User: A phenylalanine sits in a helix near the N terminus of my target, a carrier domain-containing protein from Clostridia. How does my nanobody engage it?

Target: MEFKEFLAELADLLEVDAEDLNDDYELDSENFDSVAVVSTIALIDEYFDVTVNGKSLSQAKTVGEVMDLIKKAKED

Starting nanobody: QVQLVESGGGLVQPGGRLRLSCAASGFTDSILEMQWYRQSPGTERELVAAIIIDIGDTDYGDSVKGRFTISRDNAKTTVYLEMNSLKPEDTATYYCSADTYRDDYWGRGTQVTVSS

Predicted complex (target, then binder):
Amino acid sequence: MEFKEFLAELADLLEVDAEDLNDDYELDSENFDSVAVVSTIALIDEYFDVTVNGKSLSQAKTVGEVMDLIKKAKED
Amino acid sequence: QVQLVESGGGLVQPGGRLRLSCAASGFTDSILEMQWYRQSPGTERELVAAIIIDIGDTDYGDSVKGRFTISRDNAKTTVYLEMNSLKPEDTATYYCSADTYRDDYWGRGTQVTVSS
């Protein structure tokens, strides 16, 4: 599964260009609302075949923290 | 200066083994994914293997599954390609690539030739 495709879809969910993302890109209730969180859970399952906890994901403050949650789920 | 430097290519007999290395240096952004591609004259460049650096997920081209393994050494920002059961059709220039959030980077390539 292409990681760049995952990032492009994540950028679409956040309504930004993928090339503007970085590990410190801030997530808040405007760009990462409950709909975006649910969509991101589904996207993570599609690309990485893991389920990330929705409460944990909703609390992520940056794109880098989303990546950390995926990594942690893969280690389980 | 961002650099990707491949090494480990050479001439090997069918059924043989090689290990390629790609050393990344000078990056100021996080490297998200690294890949090995290969290309023979007159063909399109094809994906051989990929690894998502922090997550560890790997992917392989269909023609190399079960024979090639991609891995990395986090301490040195180096990725490896272990090539086993090599066949004449594996003959190609092998390129390392790295993706950051903004840009894709490519090495100069290393030649692998599988012949009797």

Advisor: All structures and binding effects here are computational judgments from predicted interfaces, not measurements. Numbering is sequential along each chain, without an antibody scheme.

That residue, target Phe3, meets binder Leu32 in CDR1 and Ile52 in CDR2. Binder Ile55 rests on target Phe48 and Ile70, and CDR3's Tyr101 lies against target Leu7, Leu21 and Asn22. Binder Asp57 and Asp104 form salt bridges with target Lys74 and Lys4, respectively.

User: What do the binder swaps L32F, D54S and D99E do?

Advisor: They are predicted to diminish binding sharply. Binder Leu32 and Asp99 originally touch target Phe3 and Lys4. Larger replacements may crowd them, but the variant has no reliable pose to confirm this.

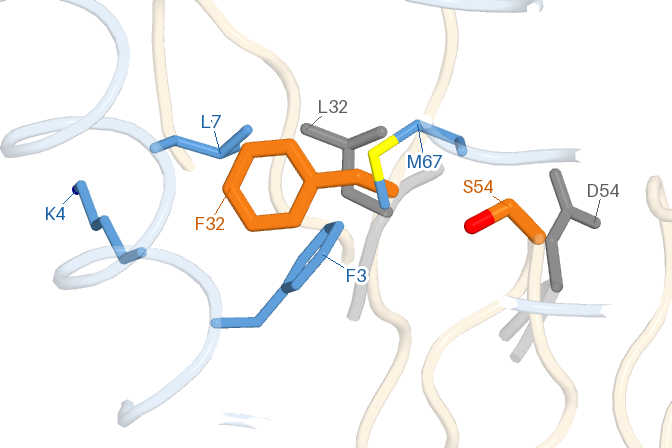
L32F and D54S near target Phe3, Lys4 and Met67, with old side chains gray, new ones orange and target residues blue. In every panel, a dashed line is a polar contact in that particular model; the text goes by what most predictions agree on, which may be fewer bonds.

User: What about I52F, I55L and D99S?

Advisor: Predicted binding diminishes greatly, with no dependable placement. Both binder isoleucines lie against target phenylalanines, so shape may matter as well as hydrophobicity, though no swap is isolated.

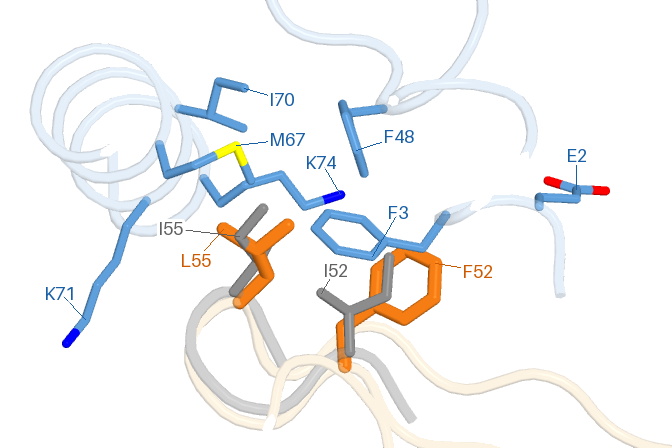
I55L and I52F near target Phe3, Phe48 and Ile70.

User: And I51M with I55N?

Advisor: This pair is also expected to diminish binding severely, leaving the pose uncertain. Binder Ile51 has no stable contact, so the likelier cause is polar Asn55 facing the target's greasy Phe48 and Ile70.

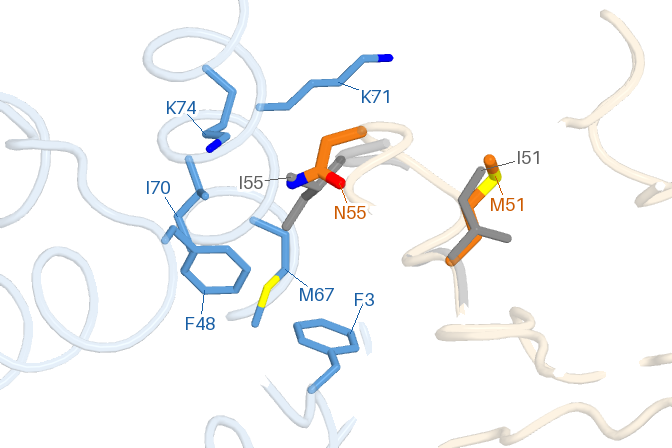
I55N and I51M, overlaid on the earlier pose, near target Phe48 and Ile70.

User: How do I52T, I55L and D99L fare?

Advisor: They diminish predicted binding. All keep their partners, while binder Thr52 adds target Met1 and binder Leu55 adds target Lys71, so the contacts don't explain the decline.

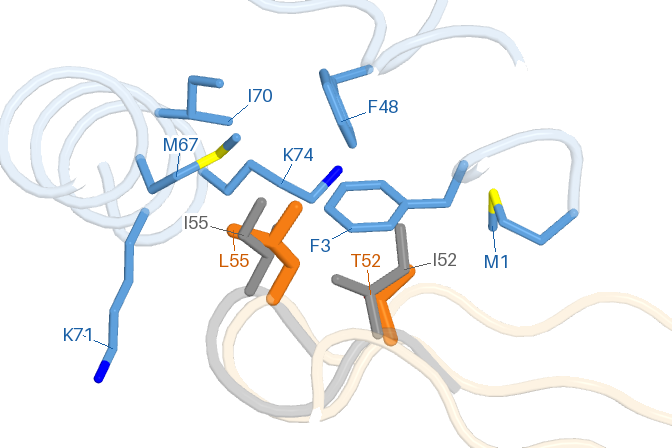
I55L and I52T beside target Met1, Phe3, Phe48 and Lys71.

User: What happens with D54W, G56D and D57M?

Advisor: This variant is predicted to boost binding and becomes the working design. Binder Asp54 only grazes target Lys71, whereas Trp54 nestles among target Phe3, Leu7, Leu21, Asn22, Asp23, Val63 and Met67. Binder Met57 trades the salt bridge for packing against target Met1, Phe48, Ile70, Lys71 and Lys74, while binder Asp56 makes little contact.

The nanobody shifts, its Ile55 leaving target Phe48 and Ile70, and its Ser30 losing a hydrogen bond to target Asp23. Burying more nonpolar surface plausibly outweighs those losses, but the swaps share the credit.

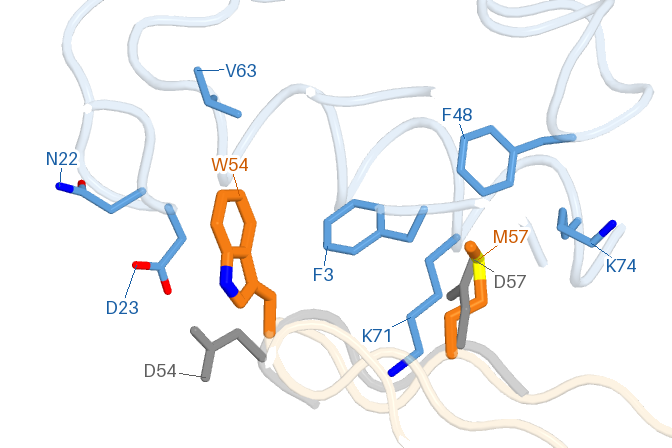
D54W and D57M near target Phe3, Phe48 and Val63, with the old binder overlaid on the new pose.

User: From there, what about I55K, D56M and Y101V?

Advisor: Modelled binding diminishes steeply, and no trustworthy pose emerges. In the working design, binder Tyr101 contacts target Leu7, Ala18 and Glu19 and hydrogen-bonds to the backbone of Ala18 and Leu21. Valine lacks that reach and polar group. Binder Lys55 may also repel target Lys71.

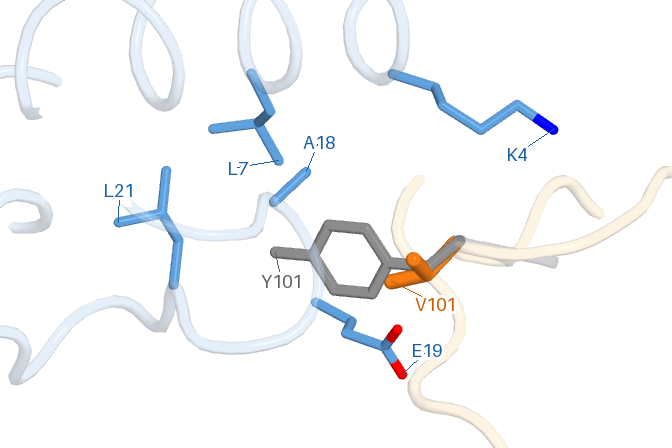
Y101V, overlaid on the earlier pose, near target Leu7, Ala18 and Leu21.

User: And D104G alone?

Advisor: It is predicted to diminish binding greatly. Binder Asp104's salt bridge to target Lys4 disappears, as do some CDR1 and CDR2 contacts, suggesting that this charge pair steadies the wider interface.

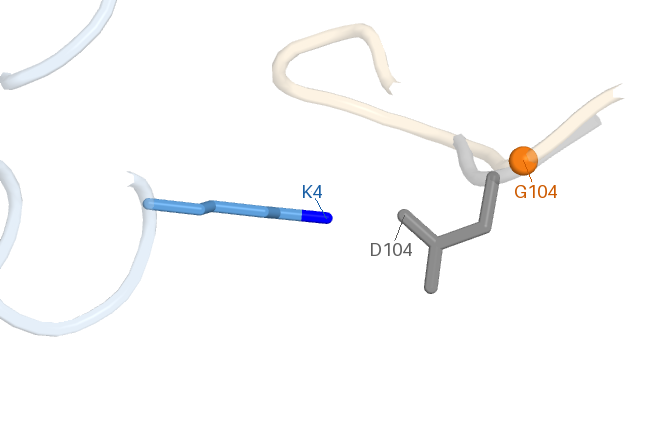
D104G beside target Lys4.

User: What do D59E and Y101D do?

Advisor: Together they diminish computed binding. Binder Glu59 keeps contact with target Met1 and adds a hydrogen bond to its backbone. However, binder Asp101 loses tyrosine's hydrogen bonds and brings negative charge near target Glu19, probably the greater cost.

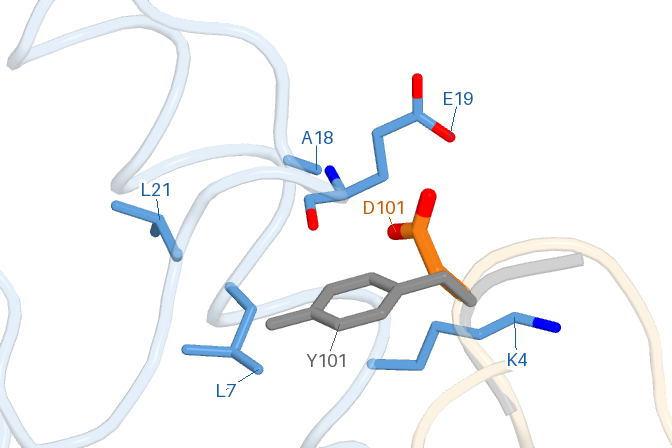
Y101D near target Leu7, Ala18 and Glu19.

User: How about W54F, I55Q and R102P?

Advisor: Binding is predicted to diminish. Binder Phe54 merely brushes target Asp23, apparently too small for tryptophan's pocket. Binder Gln55 gains a hydrogen bond to that aspartate, and position 102 has no lasting contact before or after.

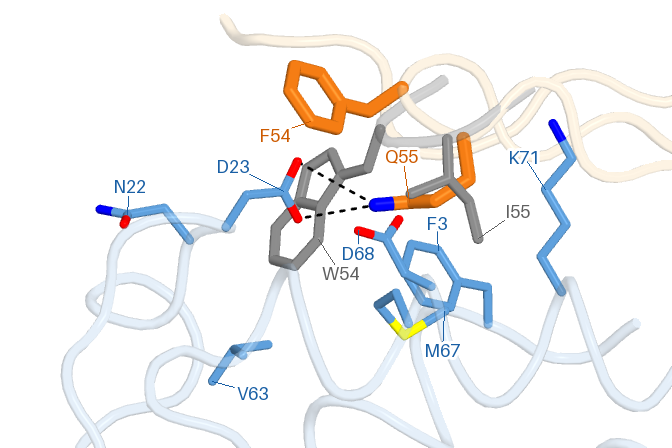
W54F and I55Q near target Phe3, Asp23 and Met67.

User: And I51M with D103N?

Advisor: The pair boosts predicted binding and joins the working design. Before and after, binder positions 51 and 103 only skim target Met1 and Lys4, respectively, leaving the gain unexplained.

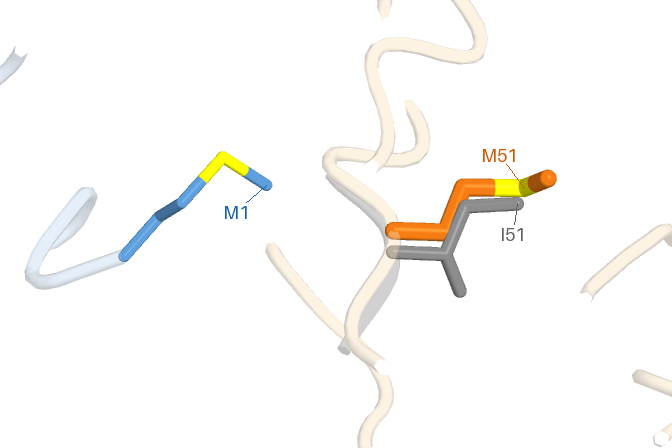
I51M beside target Met1.

User: What comes of M57L and R102H?

Advisor: Expected binding is essentially unchanged, so neither is kept. Binder Leu57 covers much of methionine's patch, exchanging target Ile70 for Met1. Binder Arg102, now salt-bridged to target Glu19, gives way to a histidine that hydrogen-bonds there. Both look like comparable substitutes.

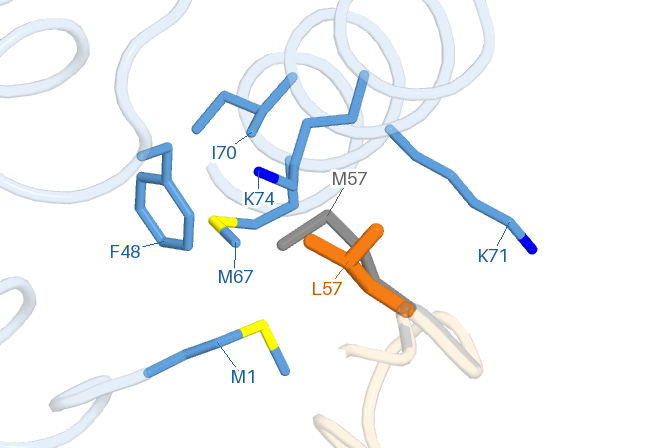
M57L near target Met1, Phe48 and Ile70.

User: What about I55N alone?

Advisor: It is predicted to boost binding strongly and enters the working design. Where binder Ile55 leans on target Met67 and Lys71, asparagine hydrogen-bonds to target Asp68 and the Met67 backbone, keeping its own backbone bond to Lys71. Binder Thr58 and Asp59 also engage target Lys74.

With I51M, this same swap sharply diminishes predicted binding in the starting design. The shifted pose probably explains the reversal, since position 55 has moved from a greasy patch to polar partners.

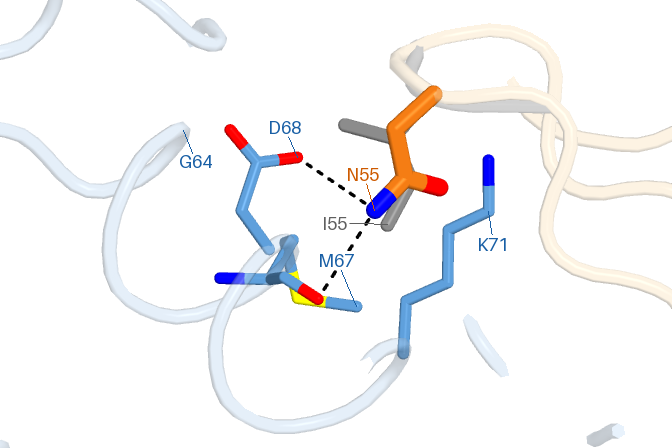
I55N beside target Met67, Asp68 and Lys71.

User: And L32D with M57D?

Advisor: These diminish modelled binding drastically, with no credible pose. Binder Leu32 covers target Phe3, Lys4 and Leu7, and binder Met57 covers the target's Phe48 patch. Burying carboxylates there is probably costly, although Asp57 finds a salt bridge in the starting pose.

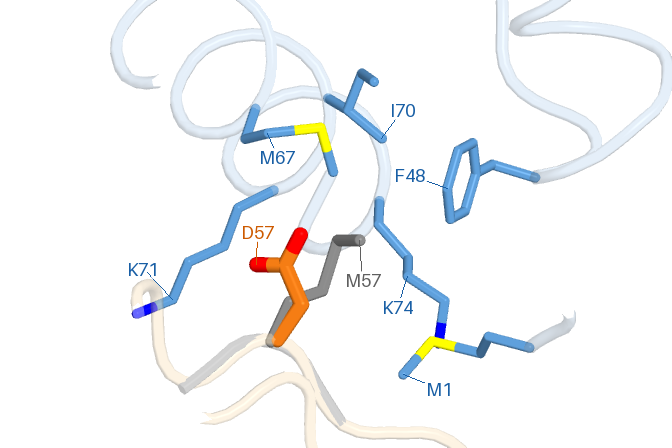
M57D, overlaid on the earlier pose, near target Phe48, Ile70 and Lys74.

User: How do L32E, Y101R and R102M fare?

Advisor: They are expected to diminish binding heavily, and the placement is unresolved. Possible causes include charge against target Phe3, loss of binder Tyr101's ring, and removal of the salt bridge to target Glu19.

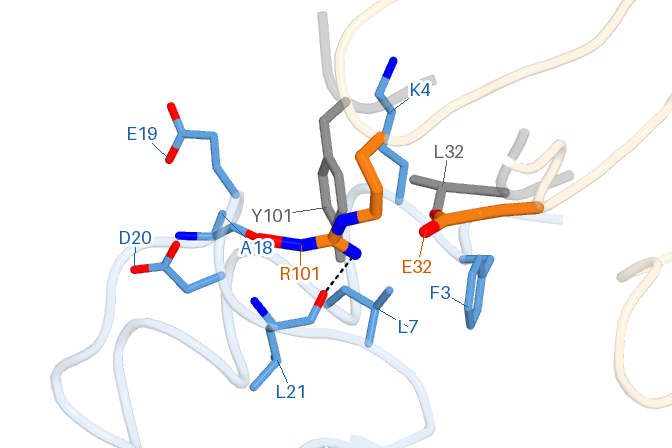
Y101R and L32E near target Phe3, Leu7 and Glu19.

User: What about M51L, D59E and Y101H?

Advisor: Predicted binding holds about level, and the working design stays. Binder His101 reproduces tyrosine's packing and hydrogen bonds, suggesting that a polar ring suits this spot. Binder Glu59 exchanges the salt bridge with target Lys74 for a bond to the target's Met1 backbone, while binder position 51 remains peripheral.

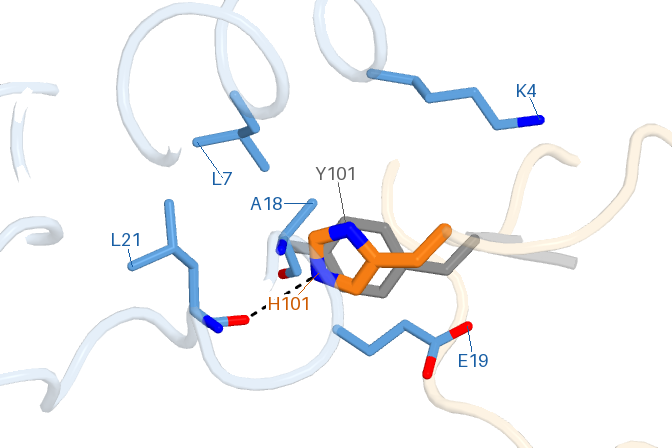
Y101H near target Leu7, Ala18 and Leu21.

User: And L32W with E33D?

Advisor: Computed binding diminishes markedly. Binder Trp32 leaves target Phe3 and reaches Ala8 and Ala18, while the shorter binder Asp33 loses Glu33's hydrogen bonds to the target backbone at Met1 and Phe3. Binder Trp54 loses Phe3 too, so the central packing appears disturbed.

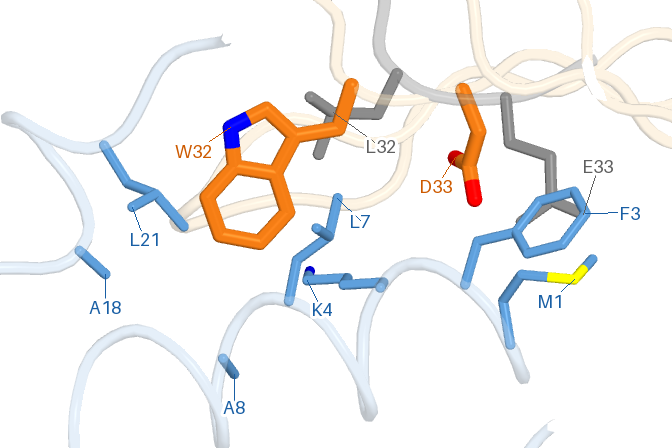
L32W and E33D near target Met1, Phe3, Ala8 and Ala18.

User: Which design comes out best?

Advisor: The working design carrying I51M, D54W, I55N, G56D, D57M and D103N is predicted to bind far better than the start, with a confidently modelled interface.

Final nanobody: QVQLVESGGGLVQPGGRLRLSCAASGFTDSILEMQWYRQSPGTERELVAAMIIWNDMTDYGDSVKGRFTISRDNAKTTVYLEMNSLKPEDTATYYCSADTYRNDYWGRGTQVTVSS

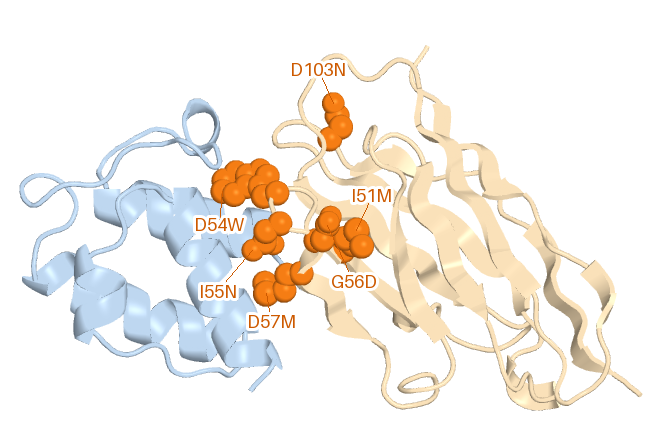
The whole final complex, with the target pale blue, the binder pale orange and side chains that differ from the start as orange spheres.

User: What does this target want from a binder?

Advisor: The predictions favor a hydrophobic center: binder Leu32 and Ile52 around target Phe3, a large Trp54 between target Phe3, Leu7, Val63 and Met67, and methionine or perhaps leucine at binder position 57 over target Phe48.

Around it, they favor matched polar partners. Binder Asn55 bonds to target Asp68 in this pose, while binder Glu33 and a tyrosine or perhaps histidine at 101 reach the target backbone. Binder Asp104, Asp59 and Arg102 pair with target Lys4, Lys74 and Glu19, respectively, with the clearest evidence for keeping Asp104.

They disfavor acidic or bulky aromatic residues at binder position 32, a smaller ring at 54, a return to aspartate at 57, and losing the ring at 101, though these warnings all rest on combined swaps.